Designing a minibinder against a death-on-curing toxin

An aspartate sits on one helix of the target, a negative charge flanked by the greasy side chains of a methionine and a leucine. The target is a death-on-curing family toxin from a type II toxin-antitoxin system of Chloroflexota, and the binder is a 64-residue protein with three helices. All structures and effects on binding described here are predicted by computer, not measured.

Target sequence: MTRDFPTIREVVDMHDDQLLQFGGEPGIRDTGALDSAIMRPQIGYYNVIIEEAAALLESLAMNHPFVDGNKRTAFAATEVFLRINGYFIDCDSLEAHEHFMHLFDTNSFRFTQLVDWLSDNVKSLPSTRATRMGIP

Starting binder: MLSEEKIEEVIELIKQIFDGDDAEEVIKKYKNILDSYSDDDQEKAYERIKAILEAFLARKYFRL

The aspartate is target D17, and the starting binder surrounds it with F18, K29, Y30 and F56. The binder's third helix runs from target D4 and E10 across M14 and V80, and its tail continues toward target F75 and H97. Each variant makes one swap in the reference, meaning the best design so far, and is compared with it.

A55→W, in the binder's third helix, is predicted to weaken binding sharply. The alanine rests against target E79. Tryptophan adds a hydrogen bond to that residue and reaches target F75 and A76, but binder F56 loses its packing on target M14 and A76. The large ring probably crowds a neighbor out of a good fit.

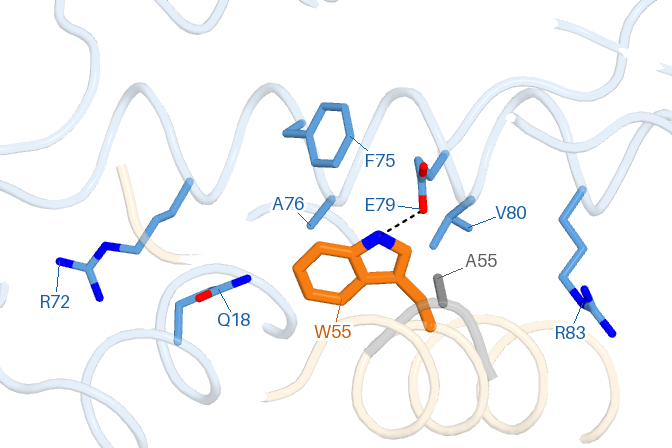
A55→W near target F75, A76 and E79, with the old side chain in gray, the new one in orange and target residues in blue. Dashes in these pictures mark polar contacts in a single prediction; the text goes by what most predictions agree on, which may be fewer bonds.

D22→L, in the second helix, leaves predicted binding about the same. Leucine might seem a natural partner for target L20, yet it only grazes that residue, where the aspartate lay against it. Binder F18 also loses touch with L20. The swap is not kept.

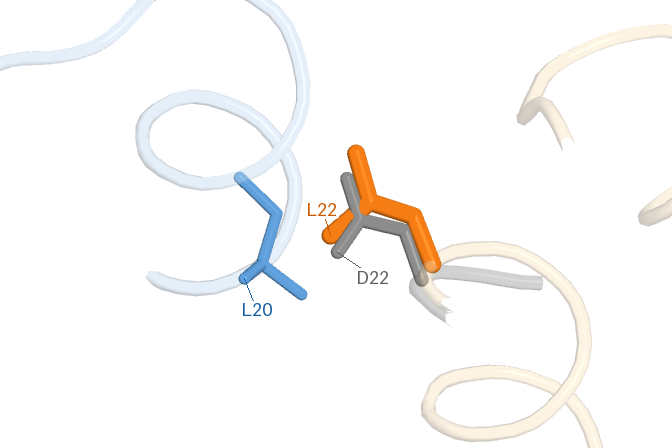
D22→L beside target L20.

With V26→M, also in the second helix, binding is predicted to weaken. Valine hardly reaches target D17 and L20, while the longer methionine packs against both, and binder E54 gains a salt bridge to target R83. These added contacts do not explain the decline.

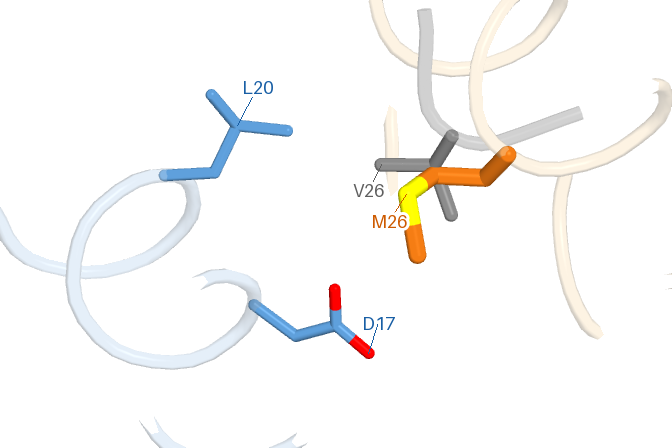
V26→M with target D17 and L20.

A58→S, at the end of the third helix, is predicted to weaken binding greatly. Alanine brushes target R83 and S93, whereas serine makes no lasting contact. The binder shifts, drawing its F18 and D22 away from target L20 and bringing its first helix toward target R9. A polar hydroxyl may be poorly accommodated here.

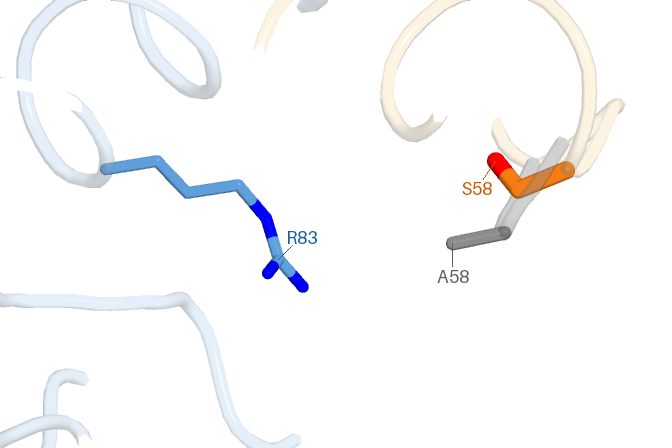
A58→S near target R83.

A large predicted loss of binding also follows F56→Y in the third helix. Phenylalanine lies among target M14, D17, Q18 and A76. Tyrosine keeps M14 and D17 but trades the others for V80 as the binder moves. The only chemical difference is a hydroxyl, which suggests that the original niche lacks room or a partner for it.

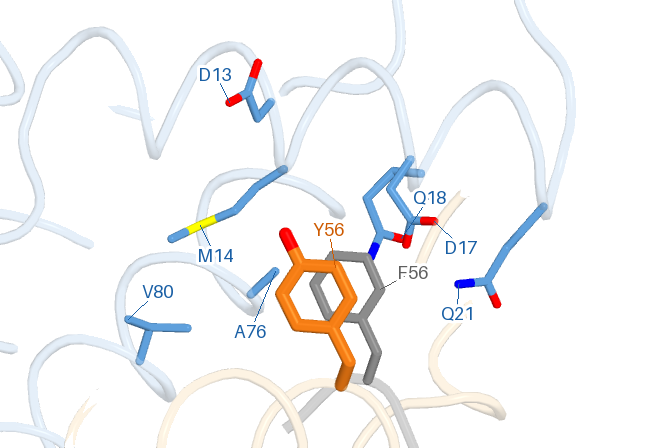
F56→Y among target M14, D17, Q18, A76 and V80.

I33→T, in the second helix, is predicted to make binding much weaker. Isoleucine only skims target R9 and D13, and threonine has no stable contact, yet the whole binder settles differently. The isoleucine may support the binder's own hydrophobic core, a job that a smaller, polar residue would do less well.

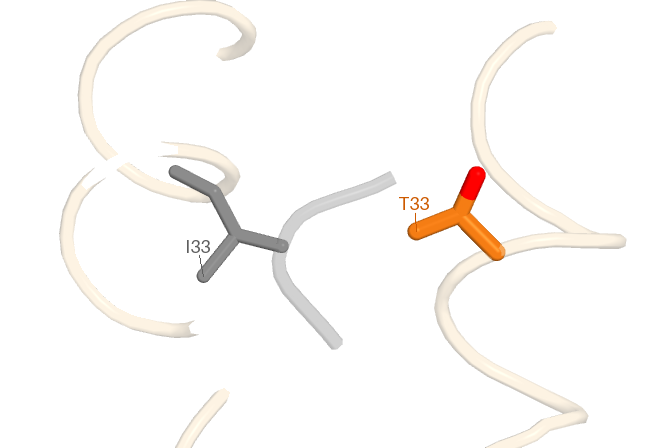
I33→T, with the earlier binder superimposed on the variant.

Trimming the third helix with A51→G is predicted to weaken binding. Alanine lightly touches target V80, R83 and I84, and glycine no longer reaches I84. Glycine also makes a backbone more flexible, so a less stable helix could add to the cost of the missing methyl group.

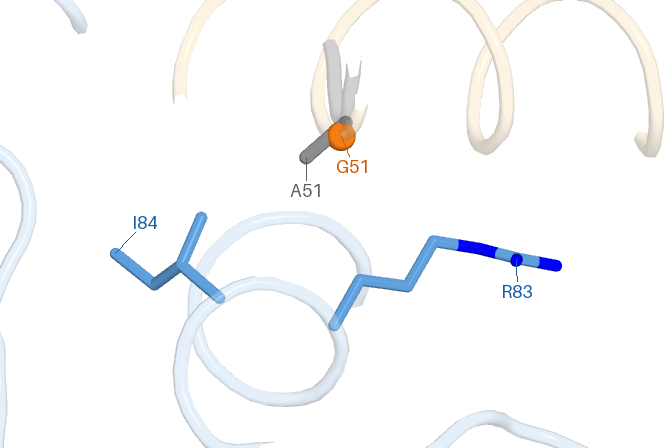
A51→G beside target R83 and I84.

One position along, I52→H is predicted to strengthen binding greatly. Histidine preserves the packing of isoleucine on target M14 and V80 and adds a hydrogen bond to target D17. Nearby, binder F56 exchanges target M14 and A76 for Q21 and F22. A compact ring that can both pack and donate a hydrogen bond seems well suited to this border between greasy and acidic surface. This variant becomes the reference.

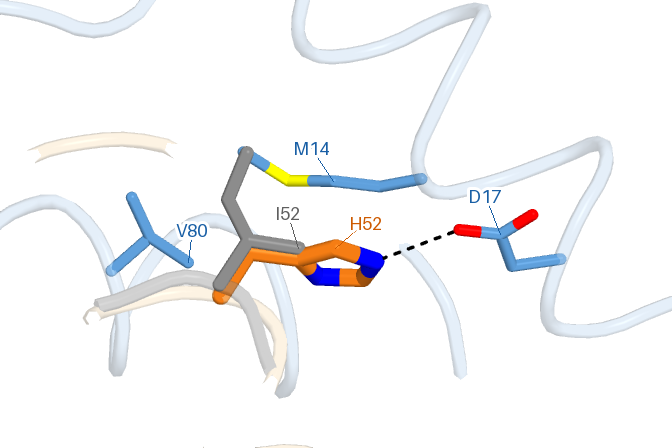
I52→H with target M14, D17 and V80.

R59→Y, where the binder's tail begins, is predicted to strengthen binding. Arginine forms a salt bridge with target E79 and hydrogen bonds to the backbone of target I89 and C91. Tyrosine gives up the salt bridge but keeps those backbone bonds and the contact with target F75, while packing against I89, C91, S93 and A96. Binder Y61 also gains contact with target S93 and L94, and binder F62 with target F100. Filling this site apparently matters more than pairing charges. The reference now carries both H52 and Y59.

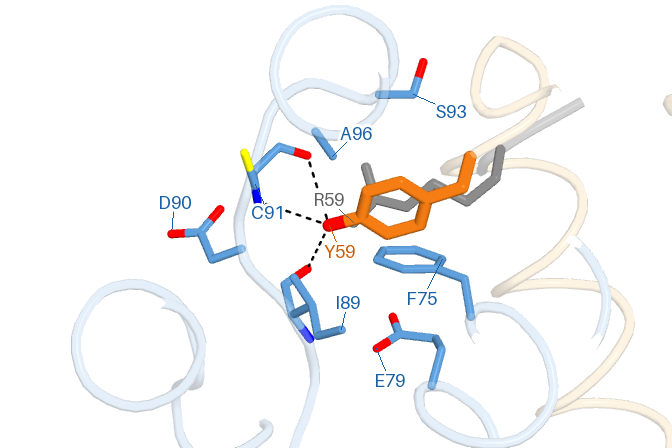
R59→Y among target F75, E79, I89, C91, S93 and A96.

M1→L makes no appreciable difference to predicted binding. Neither side chain at the binder's N-terminus holds a steady contact with the target, and the methionine stays.

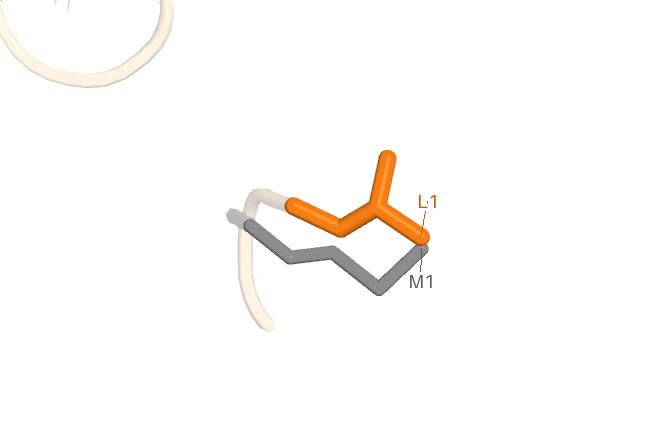
M1→L at the start of the binder chain.

In the tail, R63→P is predicted to weaken binding severely. Arginine lies against target F22, and its backbone forms a hydrogen bond with target H97. Proline loses both and meets target M101 instead, as the binder changes position. Its ring restricts the backbone and removes the amide hydrogen, either of which could unseat the tail.

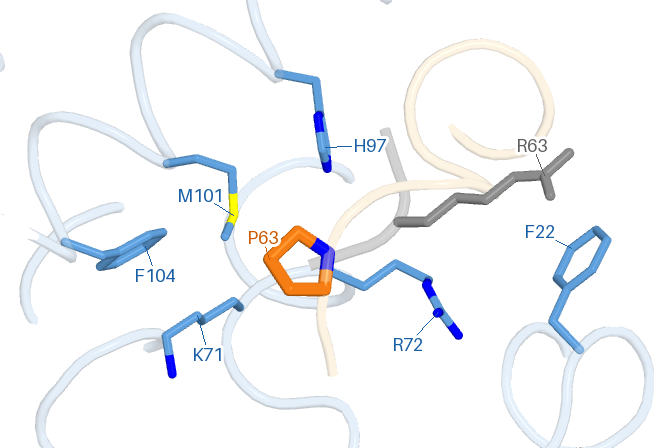
R63→P with target F22, H97 and M101.

E12→D, in the first helix, weakens predicted binding. Glutamate has no persistent target contact, while aspartate forms a salt bridge with target R9. That bridge comes in a shifted arrangement where binder F18 leaves target L20 and Q21, so the gain seems not to cover the losses.

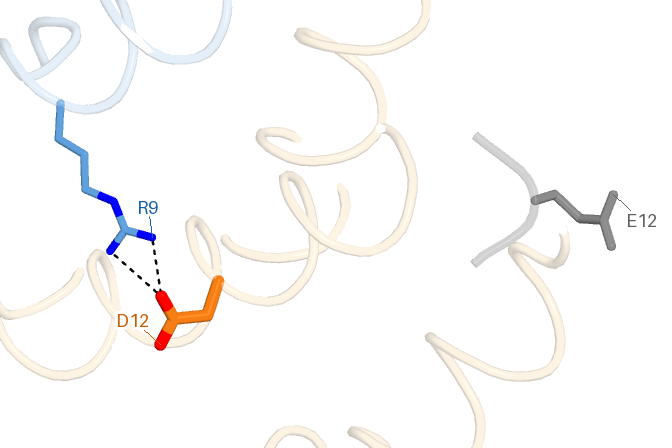
E12→D near target R9, with the earlier binder overlaid on the variant.

Predicted binding holds about level with A51→I in the third helix. In this reference the alanine rests on target R83. Isoleucine extends that packing to target V80 and I84, but binder E54 loses its salt bridge to R83, and the effects may cancel. Together with the glycine variant, this suggests that the position benefits from a side chain but gains little from extra bulk. Alanine stays.

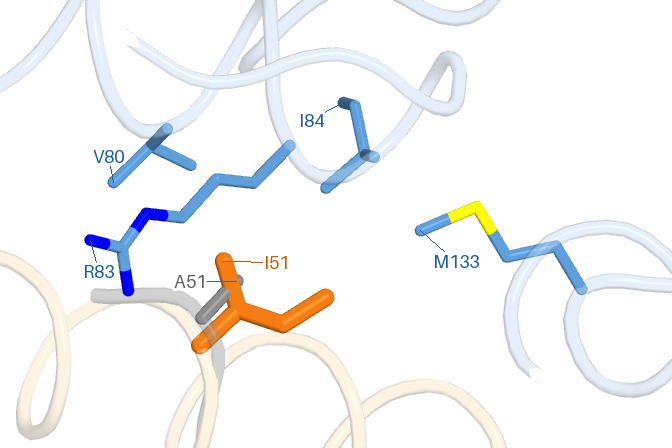
A51→I beside target V80, R83 and I84.

F18→W, in the loop after the first helix, is predicted to weaken binding substantially. Phenylalanine spans target D17, L20 and Q21, and tryptophan retains only D17. The binder moves, and its I17 and K29 lose hydrogen bonds to target Q21 and D13, respectively. The double ring is probably too large to sit as phenylalanine does.

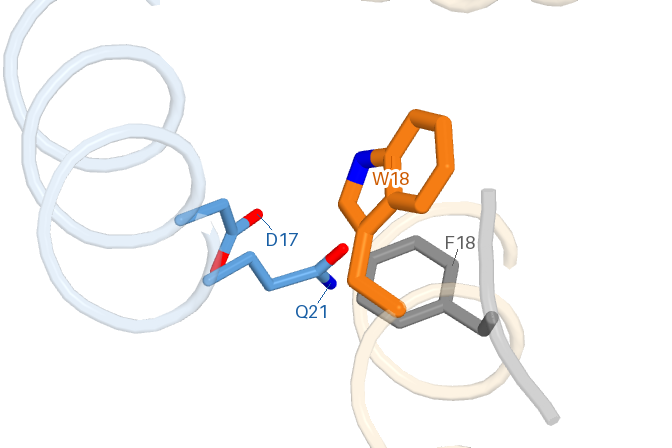
F18→W near target D17 and Q21, with the earlier binder overlaid on the variant.

At the tip of the tail, L64→M has little predicted effect on binding. Both side chains pack against target K71, F100, M101 and F104, though only leucine also lies on H97. This largely hydrophobic patch appears to accept either shape, and the reference keeps leucine.

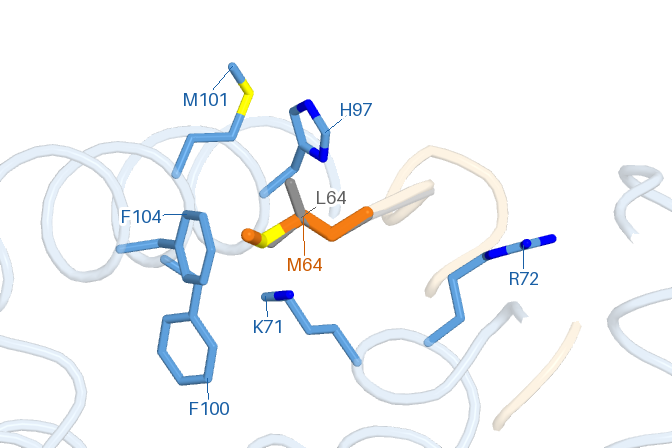
L64→M among target K71, H97, F100, M101 and F104.

K60→R, another tail swap, is predicted neither to strengthen nor to weaken binding noticeably. Both residues are long and positively charged, and both make only glancing contact with target F22 and S93. Lysine remains.

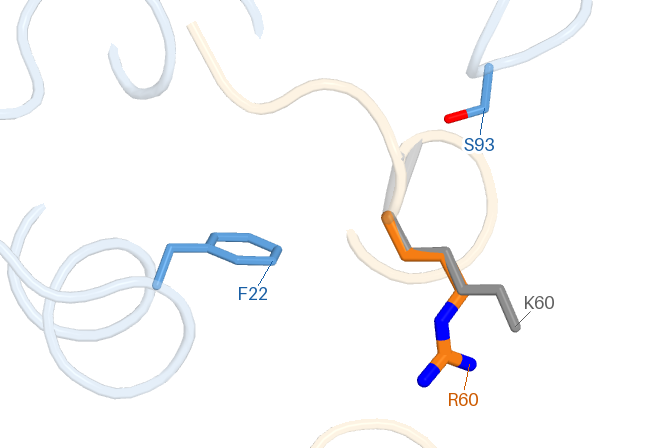
K60→R near target F22 and S93.

Binding is predicted to fall steeply with K50→W in the third helix. Neither residue has a stable target contact, yet the binder is displaced and its F18 comes away from target D17 and L20. Contacts at the swapped position offer no explanation, though a bulky ring might disturb the binder's own packing.

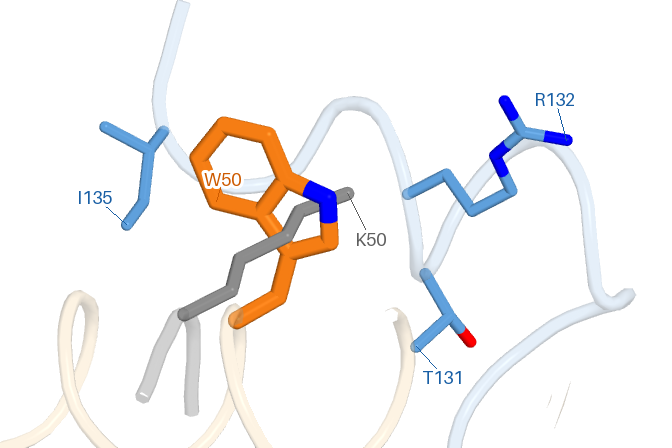
K50→W with target T131, R132 and I135.

H52→W, in the same helix, is predicted to weaken binding by a wide margin. Tryptophan spreads over target E10, D13, M14 and V80 and forms a hydrogen bond with E10, but the bond from histidine to target D17 is gone. Farther away, binder Y59 loses its hold on target I89. Of the residues tried at position 52, only histidine bonds to D17, which suggests that a modest size and that particular partner count for more than area covered.

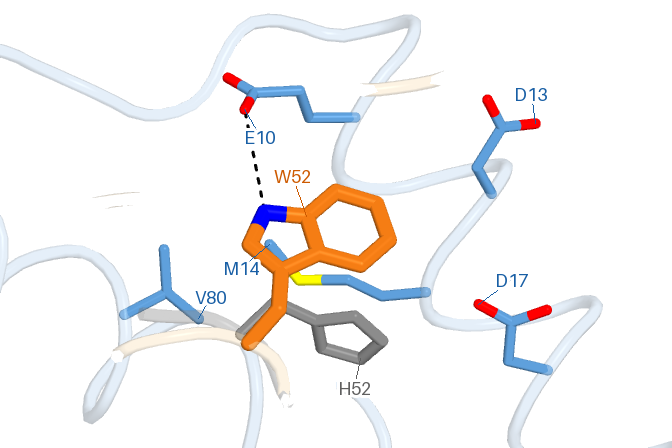
H52→W among target E10, D13, M14, D17 and V80.

K29→Y, in the second helix, leaves predicted binding essentially unchanged. Lysine makes a salt bridge with target D17 and a hydrogen bond to the backbone of target D13. Tyrosine drops the bridge but packs against D13 and bonds to it, while binder H52 gains packing on D17. These changes plausibly balance, and the swap is not carried forward.

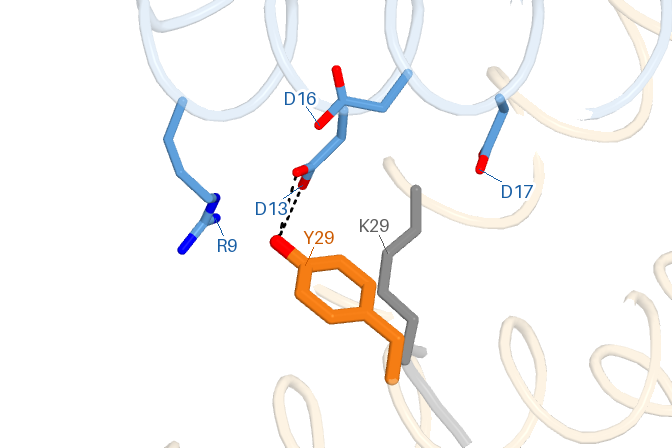
K29→Y beside target D13 and D17.

The best design overall is I52→H/R59→Y. It is predicted to bind far more strongly than the starting binder, and its interface is modelled with confidence.

Final binder: MLSEEKIEEVIELIKQIFDGDDAEEVIKKYKNILDSYSDDDQEKAYERIKAHLEAFLAYKYFRL

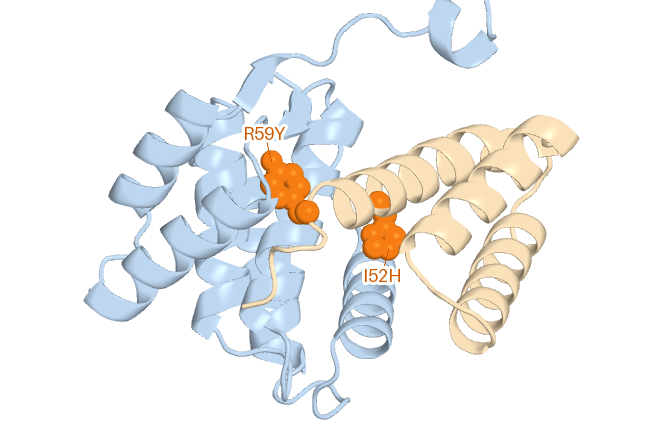
The whole final complex, with the target in pale blue, the binder in pale orange and binder H52 and Y59 as orange spheres.

Around target D17, the predictions favor polar partners set among closely fitted rings. Binder position 52 does best with histidine, which packs on target M14 while bonding to D17. Binder Y30 and K29 also engage that aspartate, although the K29 salt bridge appears replaceable. At binder positions 18 and 56, phenylalanine is favored over the larger aromatic tried at each.

At the tail, the predictions favor tyrosine at binder position 59, lying against target F75 and bonding to the backbone of I89 and C91. Binder F62 and a leucine or methionine at 64 cover the hydrophobic surface around target F100. At the other end of the interface, binder K44 and R48 meet the acidic patch of target D4 and E10, though no variant tests them.

The predictions argue against tryptophan at binder positions 18, 50, 52 and 55, glycine at 51 and proline at 63. They also disfavor small polar replacements for binder I33 and A58, methionine at 26 and aspartate at 12, even though the original residues hardly meet the target, if at all. The favored swaps keep much of what the old side chain does and add an interaction suited to the neighboring surface, without moving the binder from its seat.